# Substitutions in an antibody Fv against a Cro/C1-type HTH DNA-binding domain protein

The target, a Cro/C1-type HTH DNA-binding domain protein: MYHVDVNKLNGKIAERNTTKEALADAIGINRSTFYRRLKTSTLTIRDIHGICKELSLTANEAVEIFLAA

The starting Fv, with heavy (H:) and light (L:) chains each numbered sequentially: VH: EVQLQQSGAELVKPGASVKISCKASGYTFTSHDMNWVKQSRGKSLEWIGYIYPRRGSTNYNQRFKGKATLTVDKSSSTAYIQLNSLTSEDSAVYYCAREKDDEDPALDYWGQGTSVTVSS VL: DIVMTQTTSSLSASLGDRVTISCRASQDIEGDLNWYQQKPDGTVKLLLYYATTLQSGVPSRFSGSGSGTDYSLTISNLEPEDIATYYCQQSDLNPWTFGGGTKLEIK

Co-folded model of the target and the binder:
């Protein structure tokens, strides 16, 4: 069963000198919608594509963040 | 008890600006996003945007960019919306509404509404 | 923008009735659907959020259902204080959008 590694995601957000609210805005959702989806592991494929684009994630980074065991 | 108290009704001329206040009490102001909603003729509701009071960062419905400016004064626990270049289409009731919390995207407490009438 | 449609703009019912108000989204909103009650005096209250979760202090005769694009609000055992307009609202994508409202009247 896979889930989002929020610690690694937070690390990438900090590395890119941005915030969760700025990332949520960039992918077209409200901050609270983004936080709920992180909490419940219900990010959509649309969300994940947007996050990967905005943070310039490599495929390996995306696997480590979004397909964590 | 959570309360959002809005400033009183406004009657303004076309082209003017108006600033509506929303004074919050009964909770930690910086822990909840503040949203603004426009209601024309009592039937339709339009989300204007929100402001995150801790950082002052904003997000706007594209339809209101340039029309509305959202600000906060943390020291008085007050949120504001300024409406510019008013036309008759801006005549409406404007509500402030707080978000329930960081992880529930819903508006759990609403102000009483402020009527703005733009006279011709 | 995601269009929220409440096809019934007004509805008449008797005290004690069970009423259902429908709301449809123009695309899948992943259960990110809220219901609000606006009384005739303009007072607005959150009834349900995330489609089915009852807000604290809201009577259990209010319930929500649905998924994907189709959602419903049900009021069981209608009481006089339920005279109001009911709005659905999606919080899936910006901008957040509301349905046109369903005005409930007691006949």
């Amino acid at each position: 069963m896979y889930h989002v590694d929020v610690n690694k995601l937070n690390g990438k957000i900090a590395e890119r000198n941005t915030t969760k609210e700025a990332l949520a805005d960039a992918i077209g959702i409200n901050r609270s919608t983004f936080y709920r989806r992180l909490k419940t592991s219900t990010l959509t494929i649309r969300d994940i594509h947007g996050i990967c684009k905005e943070l310039s994630l490599t495929a390996n980074e995306a696997v480590e963040i979004f397909l964590a065991a | 008890e959570v309360q959002l108290q809005q400033s009183g009704a406004e009657l303004v001329k076309p082209g003017a600006s108006v600033k509506i206040s929303c004074k919050a009490s009964g909770y930690t102001f910086t822990s909840h996003d503040m949203n603004w909603v426009k209601q024309s003729r009592g039937k339709s509701l339009e989300w204007i945007g929100y402001i995150y009071p801790r950082r002052g960062s904003t997000n706007y419905n594209q339809r209101f960019k340039g029309k509305a400016t959202l600000t906060v004064d943390k020291s008085s626990s007050t949120a504001y919306i300024q409406l510019n270049s008013l036309t008759s289409e801006d005549s409406a009731v404007y509500y402030c509404a707080r978000e329930k919390d960081d992880e529930d995207p819903a508006l759990d407490y609403w102000g009483q509404g402020t009527s703005v009438t733009v006279s011709s | 923008d995601i269009v929220m449609t409440q096809t019934t703009s007004s509805l008449s019912a008797s005290l004690g009735d069970r009423v259902t108000i429908s709301c449809r989204a123009s695309q899948d909103i992943e259960g990110d659907l809220n219901w609000y009650q606006q009384k005739p005096d303009g007072t607005v209250k959150l009834l349900l959020y995330y489609a089915t979760t009852l807000q604290s202090g809201v009577p259990s005769r209010f319930s929500g259902s649905g998924s994907g694009t189709d959602y419903s609000l049900t009021i069981s055992n209608l009481e006089p204080e339920d005279i109001a307009t009911y709005y659905c609202q999606q919080s899936d994508l910006n901008p957040w959008t509301f349905g046109g409202g369903t005005k409930l009247e007691i006949k």

All structures and outcomes here come from computation rather than experiment.

## Step 1: L:Y50F

Q: What does L:Y50F, in CDR-L2, do to the starting design?

A: Predicted binding is essentially unchanged. Both rings lie against target Arg36, so the hydroxyl appears dispensable. The starting design remains the reference, the best so far, on which the next step builds.

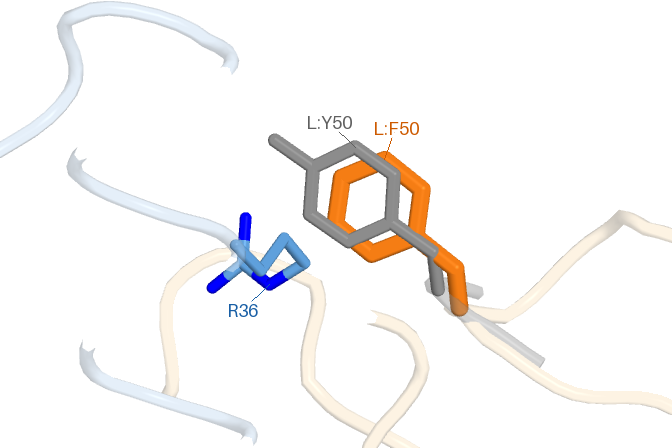
L:Y50F beside target Arg36, with the old side chain gray, the new one orange and the target blue. Dashes in these pictures mark polar contacts in a single prediction; only those that persist from model to model count as bonds in the text.

## Step 2: H:D102I

Q: How does H:D102I, a hydrophobic substitution in CDR-H3, fare?

A: It performs about as well as the reference in silico and is not kept. Isoleucine gives up the aspartate's salt bridge to target Arg31 but still rests against target Tyr35.

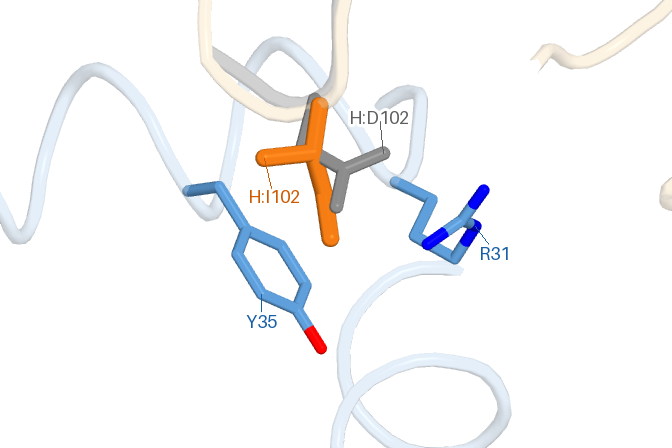
H:D102I with target Arg31 and Tyr35.

## Step 3: H:D102S

Q: What about a small polar residue there, H:D102S?

A: Again the modelled interaction holds steady, and the reference stays. Serine also retains contact with target Tyr35 and loses the bridge to Arg31, suggesting that this charge contributes little.

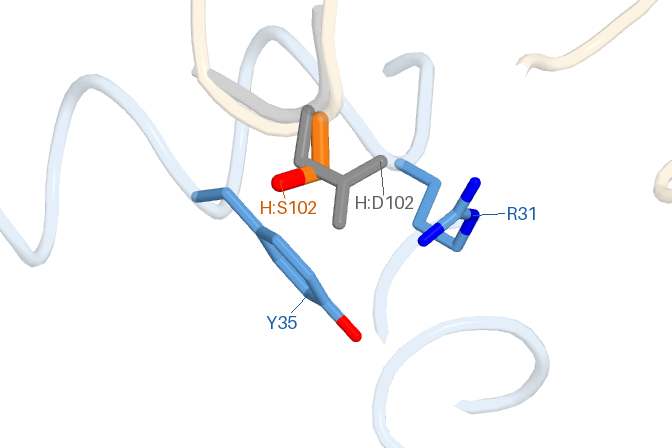
H:D102S with target Arg31 and Tyr35.

## Step 4: H:Y52S

Q: What follows when H:Y52S removes a ring from CDR-H2?

A: Predicted binding stays level, and tyrosine is retained. The ring lies against target Glu21 and Arg31, whereas serine finds no lasting partner. New hydrogen bonds from H:Tyr50 and H:Ser57 to target Glu21 may offset the loss.

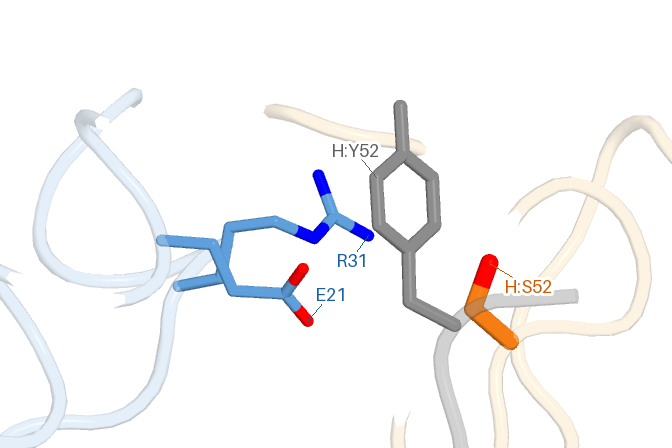
H:Y52S with target Glu21 and Arg31.

## Step 5: H:D102S and L:S91T

Q: What happens when H:D102S is paired with L:S91T in CDR-L3?

A: The pair roughly matches the reference in silico, and neither is carried forward. H:Ser102 again lacks the bridge to target Arg31. L:Thr91 preserves the hydrogen bond to target Thr33, plausibly because the binder's backbone makes it.

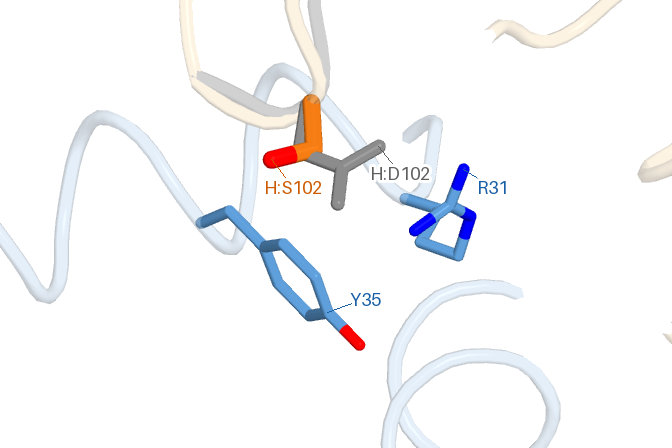
H:D102S with target Arg31 and Tyr35.

## Step 6: H:E99Q

Q: H:E99Q turns an acid in CDR-H3 into an amide. What is the effect?

A: The modelled interaction gets much stronger, and this design becomes the reference. Glutamate hydrogen-bonds to target Ser32, while glutamine reaches both Ser32 and Asn30. H:Asp33 and H:Tyr50 also gain hydrogen bonds to target Asn30, the latter leaving the Arg31 backbone, and the H:Asp101 backbone bonds to target Ser32. An amide can donate as well as accept hydrogen bonds, which probably suits this uncharged polar patch better than a carboxylate does.

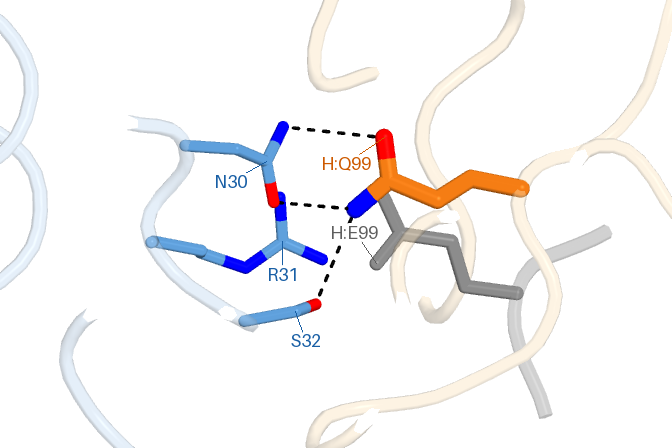
H:E99Q with target Asn30, Arg31 and Ser32.

## Step 7: L:D92R

Q: What does the charge reversal L:D92R do in CDR-L3?

A: It gives a far poorer predicted binder and is dropped. The aspartate forms salt bridges with target Arg37 and Arg46. With arginine, the complex cannot be modelled reliably, so repulsion between like charges is a likely explanation but only an inference.

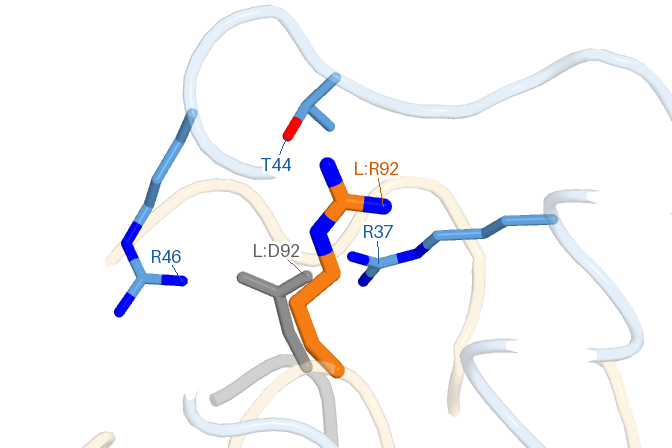
L:D92R with target Arg37, Thr44 and Arg46.

## Step 8: H:Y52N

Q: How does H:Y52N, in CDR-H2, compare with the reference?

A: It underperforms in silico and is set aside. Asparagine trades the ring's packing against target Glu21 and Arg31 for a hydrogen bond to Glu21, while H:Asp33 and H:Tyr50 lose their bonds to target Asn30. Since serine is tolerated before H:E99Q, the cost may lie in disturbing this newer network more than in losing the ring itself.

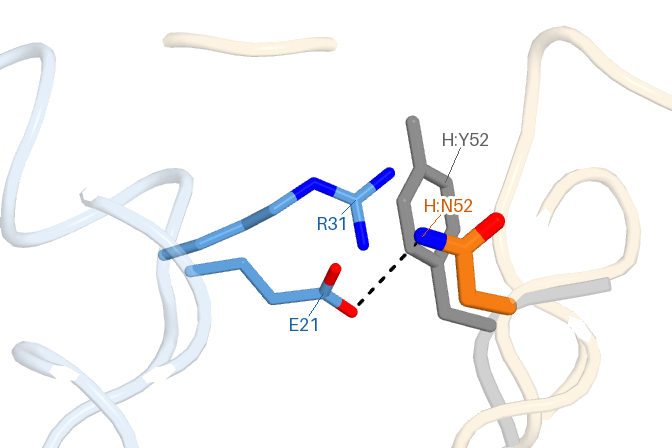
H:Y52N with target Glu21 and Arg31.

## Step 9: H:Y50F

Q: What comes of removing a CDR-H2 hydroxyl with H:Y50F?

A: Predicted binding is reduced, so the reference stands. Tyrosine both hydrogen-bonds to and packs against target Asn30, whereas phenylalanine only grazes Asn30 and Arg31. The bond from H:Asp33 to target Asn30 and the bridge from H:Asp104 to target Arg36 also disappear. The hydroxyl seems to help organize this version of the interface.

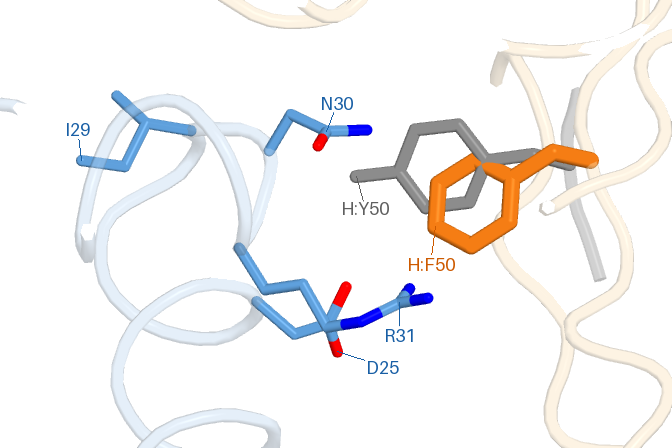
H:Y50F with target Asp25, Ile29, Asn30 and Arg31.

## Step 10: L:L93T

Q: How does the design respond to L:L93T in CDR-L3?

A: The modelled interaction gets weaker, and leucine stays. It nestles against target Gly28 and Arg46, which the shorter threonine scarcely reaches, so nonpolar length probably matters here. Farther away, H:Asp104 loses its bridge to target Arg36.

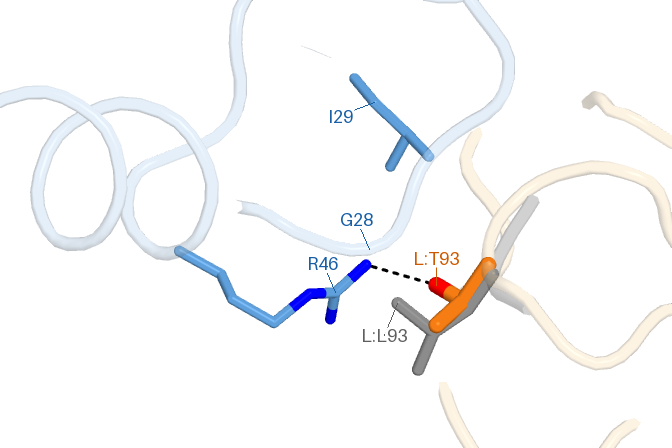
L:L93T with target Gly28, Ile29 and Arg46.

## Step 11: L:E30A

Q: What is the result of L:E30A in CDR-L1?

A: This variant is expected to be a stronger binder and becomes the reference. Glutamate sits against target Thr44, while alanine only brushes Thr44 and Arg37. No substantial new interaction appears, so the contacts do not explain the gain.

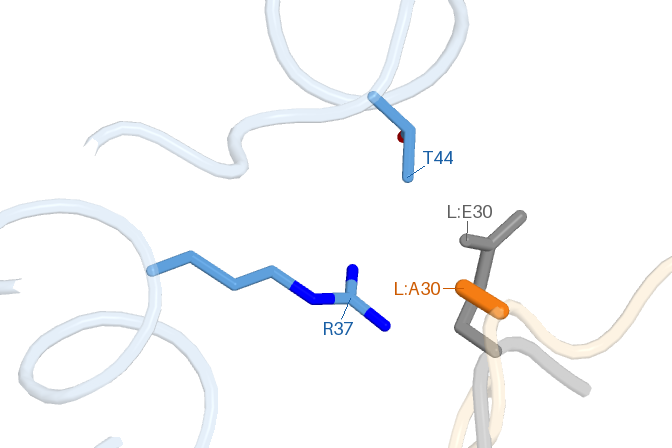
L:E30A with target Arg37 and Thr44.

## Step 12: H:D33S and H:D104M

Q: What do H:D33S in CDR-H1 and H:D104M in CDR-H3 do together?

A: Predicted binding is sharply reduced, and both are discarded. H:Ser33 loses the salt bridge to target Arg31 and makes no stable contact in its place. H:Met104 replaces a bridge to target Arg36 with packing. Hydrogen bonds from H:Tyr50 to target Asn30 and from H:Gln99 to target Ser32 also go. Neither substitution can be blamed alone.

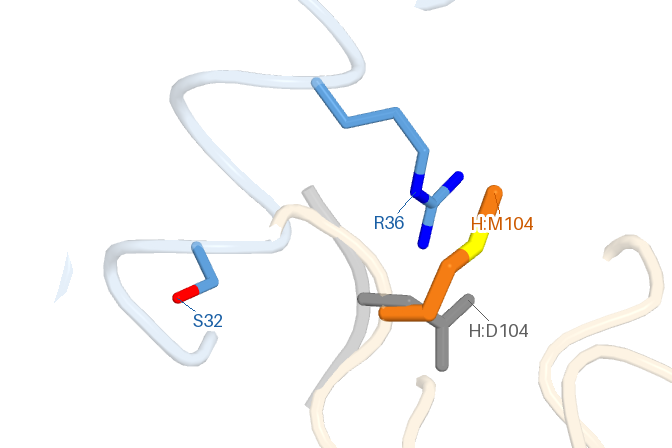
H:D104M with target Ser32 and Arg36.

## Step 13: H:R55K and H:D104Y

Q: What do H:R55K in CDR-H2 and H:D104Y in CDR-H3 do together?

A: The pair outperforms the reference in silico and both are kept, though their contributions cannot be separated. Lysine maintains the salt bridge to target Glu21. Tyrosine exchanges the bridge to target Arg36 for packing, perhaps helped by the attraction between an aromatic ring and a cation.

The surrounding contacts shift just as in step 12, with the same losses and the same gains: the H:Asp102 backbone bonds to target Ser32, and H:Glu103 leans on target Arg36. The opposite outcomes therefore probably stem from the substituted residues themselves.

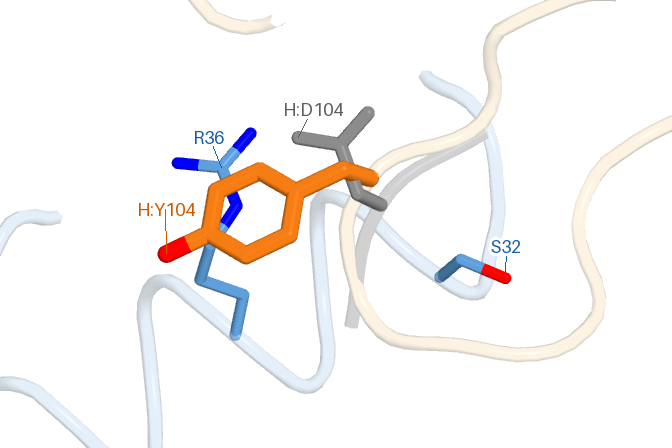
H:D104Y with target Ser32 and Arg36.

## Step 14: L:D92N

Q: L:D92N turns an acid in CDR-L3 into an amide. What is the effect?

A: The result is a poorer predicted binder, so aspartate remains. Its salt bridges to target Arg37 and Arg46 and its backbone hydrogen bond to Arg46 give way to just a backbone bond to Arg37. Together with L:D92R, this suggests that the negative charge itself matters.

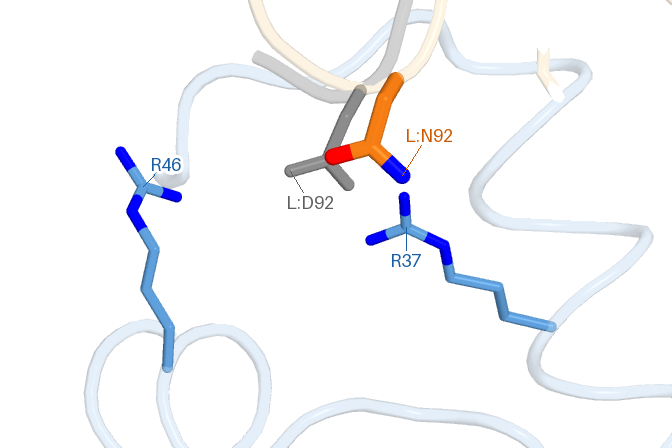
L:D92N with target Arg37 and Arg46.

## Step 15: H:E103I

Q: How does H:E103I, in CDR-H3, fare?

A: The modelled interaction gets much weaker, and the reference is retained. Isoleucine preserves the packing and the backbone hydrogen bond with target Arg36 but cannot form glutamate's salt bridge to target Lys39. That missing bridge is the likeliest cause.

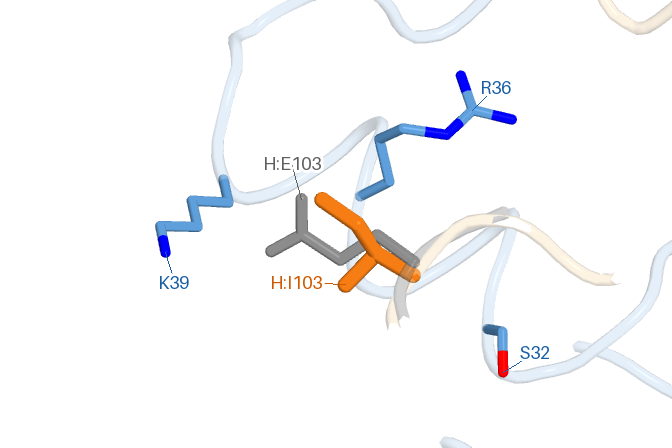
H:E103I with target Ser32, Arg36 and Lys39.

## The design with H:R55K, H:E99Q, H:D104Y and L:E30A

The best design overall comes from step 13. Its interface is modelled with confidence, and it is expected to be a much stronger binder than the starting Fv.

Its sequence: VH: EVQLQQSGAELVKPGASVKISCKASGYTFTSHDMNWVKQSRGKSLEWIGYIYPRKGSTNYNQRFKGKATLTVDKSSSTAYIQLNSLTSEDSAVYYCARQKDDEYPALDYWGQGTSVTVSS VL: DIVMTQTTSSLSASLGDRVTISCRASQDIAGDLNWYQQKPDGTVKLLLYYATTLQSGVPSRFSGSGSGTDYSLTISNLEPEDIATYYCQQSDLNPWTFGGGTKLEIK

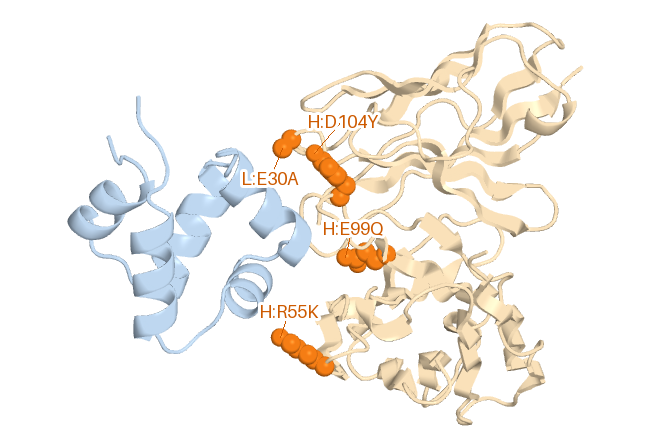
The final complex, with the target pale blue, the binder pale orange and the side chains that differ from the start as orange spheres.

## What this target wants from a binder

The predictions favor acids facing the target's basic residues: L:Asp92 at Arg37 and Arg46, and H:Glu103 at Lys39. The bridges from H:Asp33 to target Arg31 and from L:Asp32 to target Arg36 and Arg37 persist too, although neither is tested alone. A positive residue, H:Lys55, answers target Glu21.

Around target Asn30 and Ser32, the predictions favor a neutral amide, H:Gln99. They also prefer the nonpolar reach of L:Leu93 at target Gly28 and Arg46, a small L:Ala30, and, in combination with H:Lys55, an aromatic H:Tyr104 on target Arg36. H:Pro105, L:Asn94 and L:Trp96 cover target Gly28, Asn30 and Ser32 but are never varied.

The models argue against neutralizing or reversing L:Asp92, making H:Glu103 hydrophobic, shortening L:Leu93, or combining H:D33S with H:D104M. With H:Gln99 in place, they also disfavor H:Y50F and H:Y52N. By contrast, the L:Tyr50 hydroxyl and the H:Asp102 charge appear optional in the starting design, so a salt bridge in a model does not by itself show that a residue is needed.